# Designing a minibinder for ribonuclease H

The target is ribonuclease H from Caenorhabditis brenneri.

Target sequence: MSRRRRPSYIKTLRIYTDGCALRNGQPGAKGGWAIVFEDNNEFENDSDWCTTCPQTNNCFELMAVIEALRNALRRGGVYHVIIVTDSKYVISALTEWIHKWKSNNWLNCKGKPVMNRELIETIDSMTQNMIRRGGSVKYEHVNGHSGNRWNDMADAMAKEAAAQNPIYDDSDDEY

Starting binder sequence: RRRRRRRRRALWHAALLLLRAARQGRSTSPPFAGFTPDELLPAFIDALINFEPDDDEYRAFVRAIQ

Predicted starting complex, target first:
Amino acid sequence: MSRRRRPSYIKTLRIYTDGCALRNGQPGAKGGWAIVFEDNNEFENDSDWCTTCPQTNNCFELMAVIEALRNALRRGGVYHVIIVTDSKYVISALTEWIHKWKSNNWLNCKGKPVMNRELIETIDSMTQNMIRRGGSVKYEHVNGHSGNRWNDMADAMAKEAAAQNPIYDDSDDEY
Amino acid sequence: RRRRRRRRRALWHAALLLLRAARQGRSTSPPFAGFTPDELLPAFIDALINFEPDDDEYRAFVRAIQ
């Protein structure tokens, strides 16, 4: 009887993601995203703004997930990734609604194109990439402002990045 | 550093514009010329994950998406 060693255990990587838009839904909205790695020395926390996408909470929530997955996938990384977020939109879109959208050509219940389709498809493709490597991507909800230190840190970092967003500045370039 | 973040934001912006253009049936420029929409997303994802351009590669990529 051939003895096969059990597969090596794949490390679990818990990543707290947050995105926000200051003045969301109003003129002058500007967003930022953040990712925070739970008790991990291999990865650096990160945050940034973006001027070229819709300045909405949901857009920046999805951008945070993309950046989390990008970090996990670089250099051939293989992990059981757990995205921890207080965004019910992220969780519903990526674990539930996406299955219907793939089957109905990405139309919402009003027959209009799904918002943020390209970001959601990007996340799905990165998820499939991790699965093909032998890893996984799962989502976990955390209540906002619940005292979880990593979620609080991601929230603060995303808000700081949003505050630095230059989208309405006069577009002076860096020197 | 700050230069890497600026290049990441530009790459991210460029990639989203390219994906949007491909879905609207517009022509794409190198490096994505000749890709079908179904091929384009995986190629974009590989670039997003692995591509760390130097200044010349960055300029070429930005031009390709204009």

All structures and binding outcomes here are a model's predictions, not laboratory measurements.

1. What does Ile45Val do in the binder's second helix? Prediction: the variant is about as likely to bind as the start. Ile45 packs against the target's Thr122 and Ser125, while valine, one carbon smaller, meets its Met126 instead. The exchange seems roughly even. The working design, meaning the best so far and the basis for each trial, remains the starting sequence.

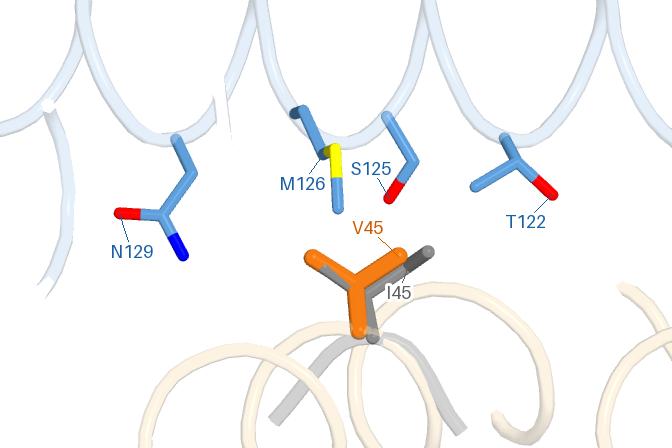
Ile45Val near target Thr122, Ser125 and Met126, with the old side chain gray, the new one orange and target residues blue. Each close-up shows one of several predicted models, with close polar atoms joined by dashes; some don't hold up in repeat predictions, and the text doesn't count them.

2. How does Arg9Lys fare in the first helix? Prediction: binding becomes less likely. Arg9 lies against target Asp48 and Trp49 and forms a salt bridge with the aspartate. With lysine, the model cannot place the binder confidently. Since the charge is preserved, arginine's reach or its broad, flat tip may be what matters, and Arg9 stays.

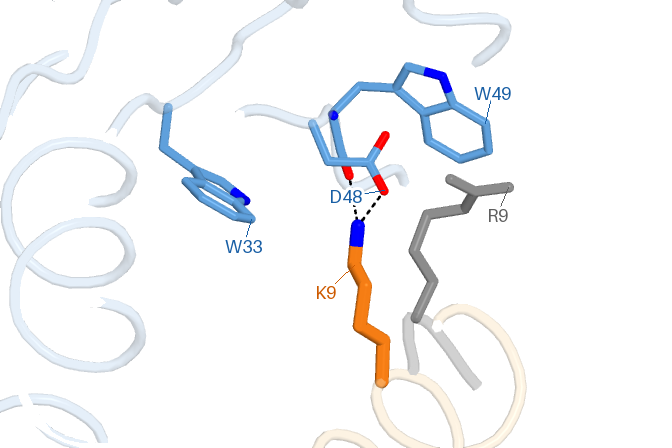
Arg9Lys beside target Trp33, Asp48 and Trp49.

3. What follows from Ile49Tyr in the second helix? Prediction: this design is less likely to bind. Ile49 rests on target Leu73 and Arg74, and the variant has no dependable modelled position. A large ring with a polar tip may fit this spot poorly, so isoleucine remains.

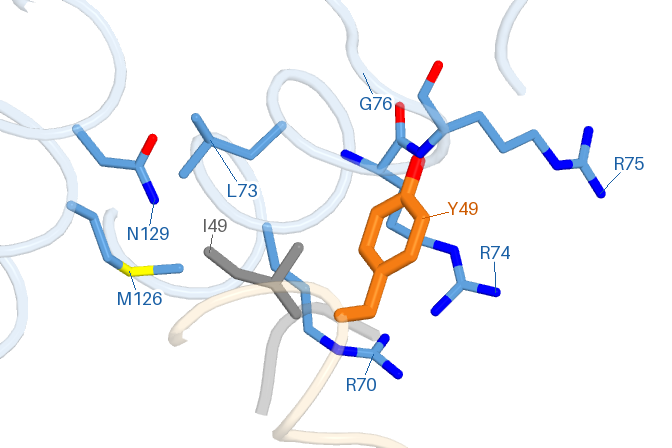
Ile49Tyr laid onto the working design's pose, near target Arg70, Leu73 and Arg74.

4. What about Leu48Lys, one position earlier? Prediction: the chance of binding falls. Leu48 packs against target Arg70 and shares a backbone hydrogen bond with it. The variant's placement is uncertain, but putting a positive charge where a hydrophobic side chain met an arginine plausibly causes repulsion. Leu48 is retained.

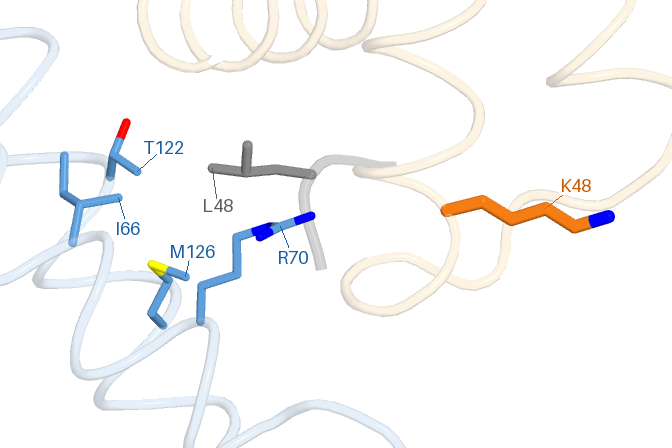
Leu48Lys overlaid on the working design's pose, with target Ile66, Arg70 and Met126.

5. How does the binder respond to Trp12Ile in its first helix? Prediction: it is less likely to bind. Trp12 covers a hydrophobic patch formed by target Met63, Ile66 and Leu119. Isoleucine is also hydrophobic, yet no confident complex emerges, perhaps because it covers too little of the patch. The substitution is dropped.

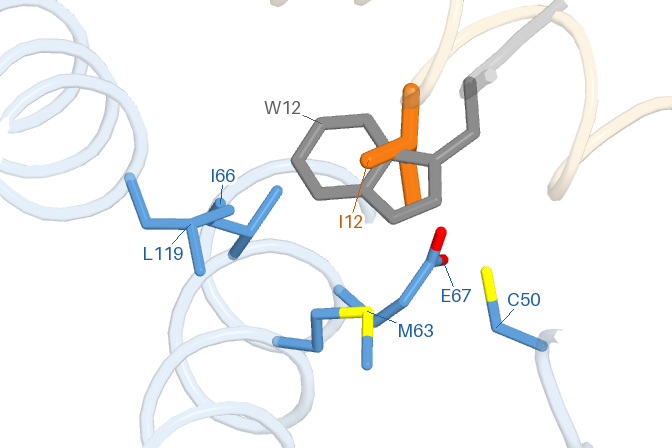
Trp12Ile among target Met63, Ile66, Glu67 and Leu119.

6. And Trp12Val at the same position? Prediction: the model rates binding less likely than with tryptophan. It again leaves the binder's position unresolved. Valine is smaller still and, like isoleucine, branches next to the backbone, which helices tend to disfavor. Either feature could count against it, and the working design is unchanged.

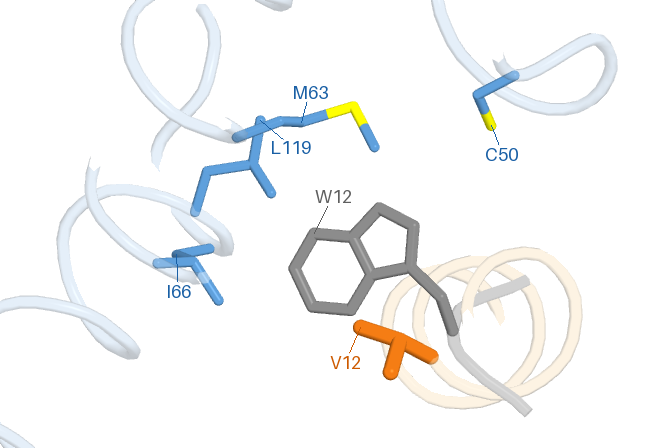
Trp12Val near target Met63, Ile66 and Leu119.

7. What happens with Leu19Ala, farther along the first helix? Prediction: the likelihood of binding drops. Leu19 only grazes target Glu118 and Thr122, yet the alanine variant cannot be placed reliably. Such light contacts do not explain the result, though leucine might help support the binder's own fold. It stays.

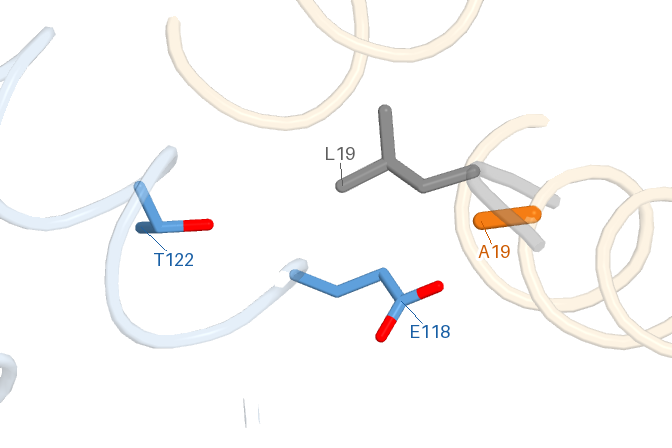
Leu19Ala beside target Glu118 and Thr122.

8. What is the effect of Glu52His, in the loop after the second helix? Prediction: binding is about as likely as before. Glu52 lies against target Arg74 in a salt bridge, whereas histidine merely brushes it. Binder Leu48 also loses its hydrogen bond to target Arg70, binder Ile49 leaves Arg74, and binder Asp38 nears the like-charged target Glu121. The even outcome suggests that the salt bridge is dispensable, but histidine is not adopted.

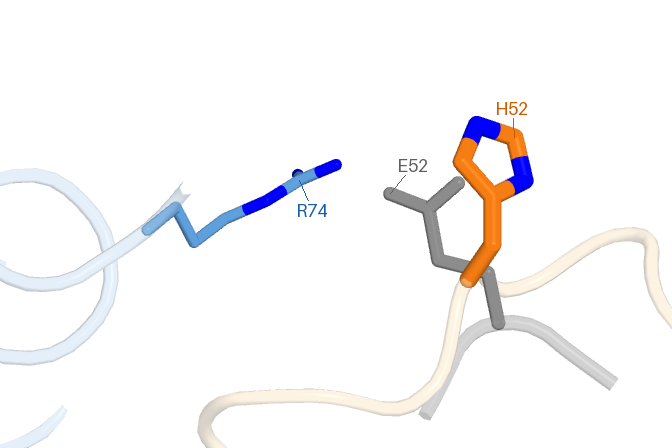
Glu52His next to target Arg74.

9. What do Arg8Gln, Arg23Ala and Ile49Val do together? Prediction: they make the design less likely to bind. In the first helix, Arg8 touches target Trp33 and pairs with Asp46 and Asp48, while Arg23 pairs with target Glu121. In the second, Ile49 meets target Leu73 and Arg74. The variant yields no trustworthy arrangement. Arg8 and Arg23 do sit near like charges, target Arg70 and Arg117 respectively, but lost salt bridges and packing may outweigh any relief. No single substitution can be blamed, and none is kept.

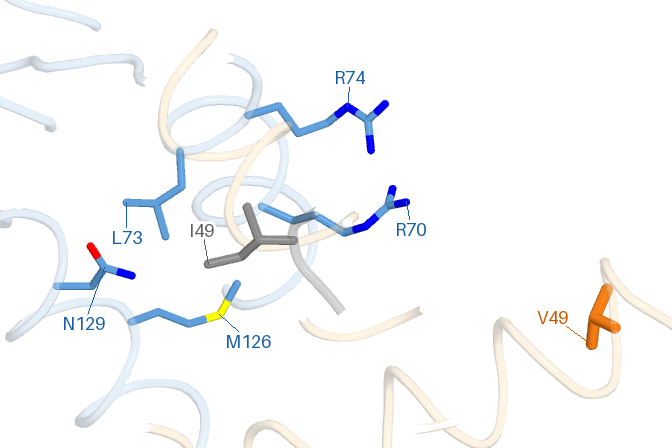
Ile49Val laid onto the working design's pose, near target Leu73, Arg74 and Met126.

10. Where does Trp12Phe lead? Prediction: the binder is more likely to bind. It shifts on the target, and Phe12 meets target Thr122 in place of Met63, Ile66 and Leu119. Binder Arg6 gains a salt bridge to target Asp48 and packs against it and Trp49, while binder Arg8 gives up target Trp33, Asp46 and Asp48. Given the isoleucine and valine results, position 12 appears to favor an aromatic ring, with phenylalanine perhaps easier to accommodate than tryptophan. Phe12 enters the working design.

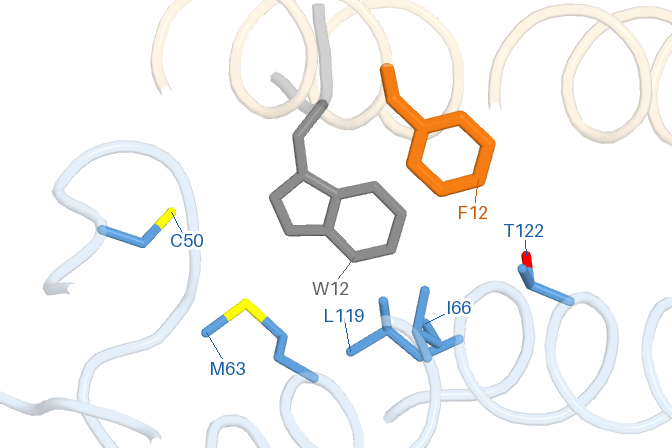
Trp12Phe with target Met63, Ile66, Leu119 and Thr122.

11. What comes of combining Ala10Arg and Ala15Gly in the first helix with Phe35Trp in a loop? Prediction: binding becomes far more likely. Ala10 scarcely reaches target Thr52, whereas the longer Arg10 lies against target Tyr175. Binder positions 15 and 35 have no steady target contact before or after. The binder shifts again: its Arg8 regains target Asp46, its Arg9 gains target Trp49 and a salt bridge to Glu174, and its Arg6 releases target Asp48 and Trp49. Engaging the target's acidic tail may help, although the substitutions' effects cannot be separated. All three are carried forward.

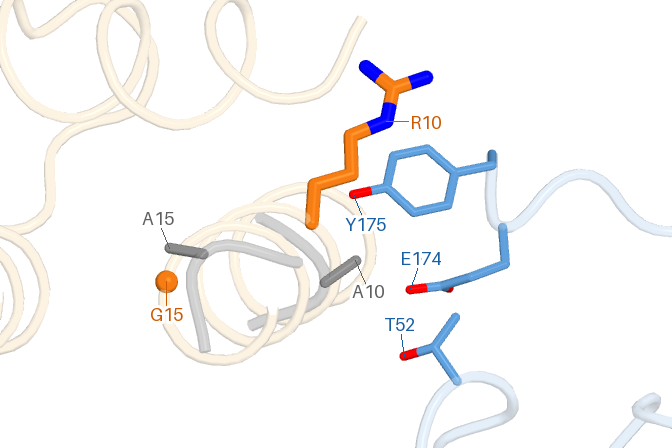
Ala10Arg and Ala15Gly, with target Thr52, Glu174 and Tyr175.

12. How do Arg5Leu, Arg9Ala and Arg10Met play out in the first helix? Prediction: this variant is far less likely to bind. Arg5 had formed a salt bridge with target Asp46, Arg9 had paired with target Asp48 and Glu174, and Arg10 had rested on target Tyr175. None of the uncharged replacements holds a steady contact, and a new hydrogen bond from binder His13 to the backbone of target Thr52 does not compensate. This acidic surface appears to need the arginines as a group, and they remain.

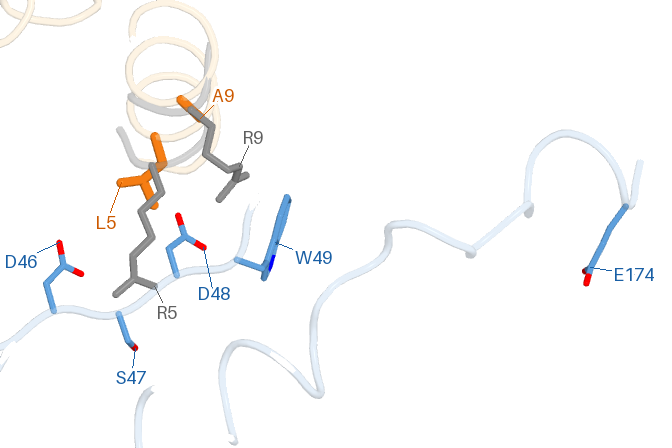
Arg9Ala and Arg5Leu near target Asp46, Asp48, Trp49 and Glu174.

13. What does Ile45Val do in the present working design? Prediction: the likelihood of binding is essentially unchanged. Ile45 now touches target Thr122, Ser125 and Met126, of which valine keeps only Met126. Binder Arg9 also loses its salt bridge to target Glu174, suggesting that this pairing is not decisive alone. As in trial 1, the smaller side chain is tolerated but not taken up.

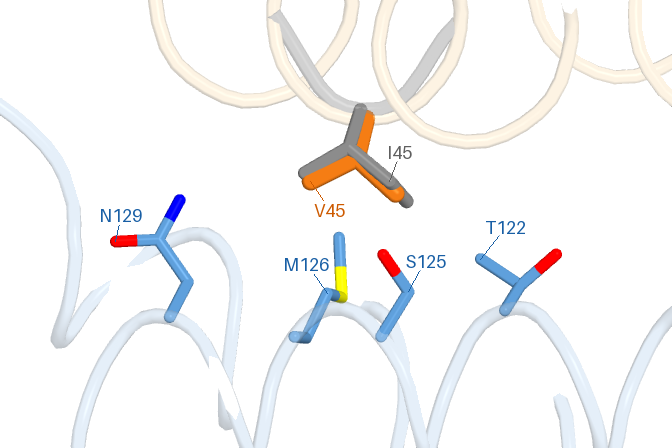
Ile45Val beside target Thr122, Ser125, Met126 and Asn129.

14. What if Arg10Ala, Phe12Trp and Trp35Phe restore those starting residues? Prediction: by the model, binding is less likely. Ala10 loses the contact with target Tyr175, binder Arg9 loses target Glu174, and binder position 35 still has no steady partner. In the working design, Phe12 now sits on target Met63, Ile66 and Leu119. Tryptophan keeps these and adds a hydrogen bond to target Glu67, so an added bond need not mean a better design. Gly15, the only change left from the start, evidently cannot sustain the full gain alone. The reversions are discarded.

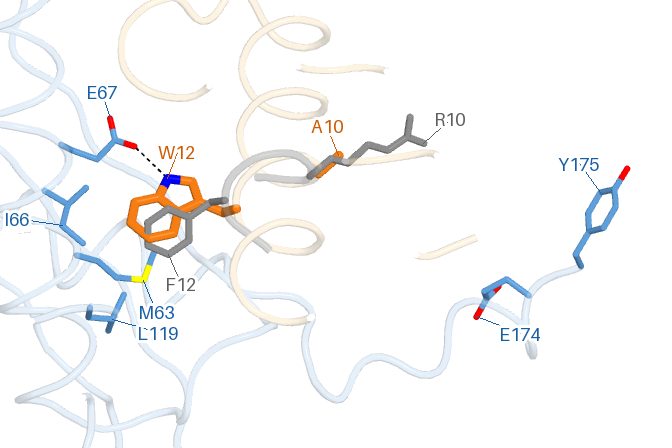
Phe12Trp and Arg10Ala, with target Met63, Ile66, Glu67, Leu119, Glu174 and Tyr175.

15. How does Glu52Asp fare in the loop after the second helix? Prediction: the design is more likely to bind. Glu52 forms a salt bridge with target Arg74, while aspartate, equally charged but shorter, makes no lasting target contact. The contacts do not explain the gain, though aspartate may suit the loop's shape better. Asp52 is kept.

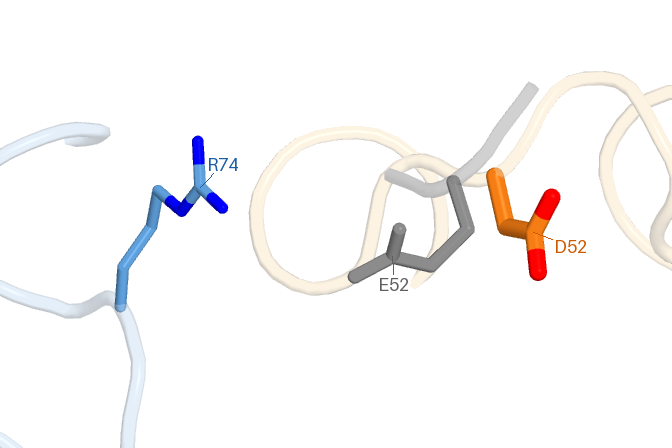
Glu52Asp near target Arg74.

The best design overall carries Ala10Arg, Trp12Phe, Ala15Gly, Phe35Trp and Glu52Asp. The model finds it far more likely to bind than the start and is confident of its interface.

Final binder sequence: RRRRRRRRRRLFHAGLLLLRAARQGRSTSPPFAGWTPDELLPAFIDALINFDPDDDEYRAFVRAIQ

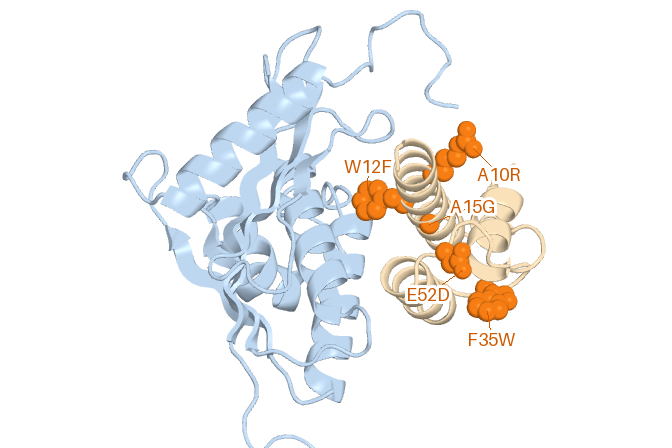
The whole final complex, with the target pale blue, the binder pale orange and side chains that differ from the start as orange spheres.

For this target, the predictions favor a first helix that presents arginines to acidic residues. Binder Arg5, Arg8 and Arg9 collectively pair with target Asp46, Asp48, Glu67 and Glu174, while binder Arg20 and Arg23 reach target Glu118 and Glu121. Between these groups, phenylalanine is the best residue tried at binder position 12, over target Met63, Ile66 and Leu119. Nearby, binder His13 hydrogen-bonds to target Thr52, and binder Leu16 rests on target Glu118 and Leu119.

On the second helix, the favored design uses aliphatic side chains: Leu41, Ile45, Leu48 and Ile49 cover the target around Ser125, Met126, Arg70 and Leu73, with valine tolerated at binder position 45. The predictions also favor binder Leu19 and Asp52, for reasons the contacts leave open, and Arg10, Gly15 and Trp35 as a set.

In the binder, they argue against stripping out the first helix's arginines, putting lysine at 9 or 48, using isoleucine or valine at 12, or placing tyrosine at 49. A salt bridge to target Arg74 appears unnecessary.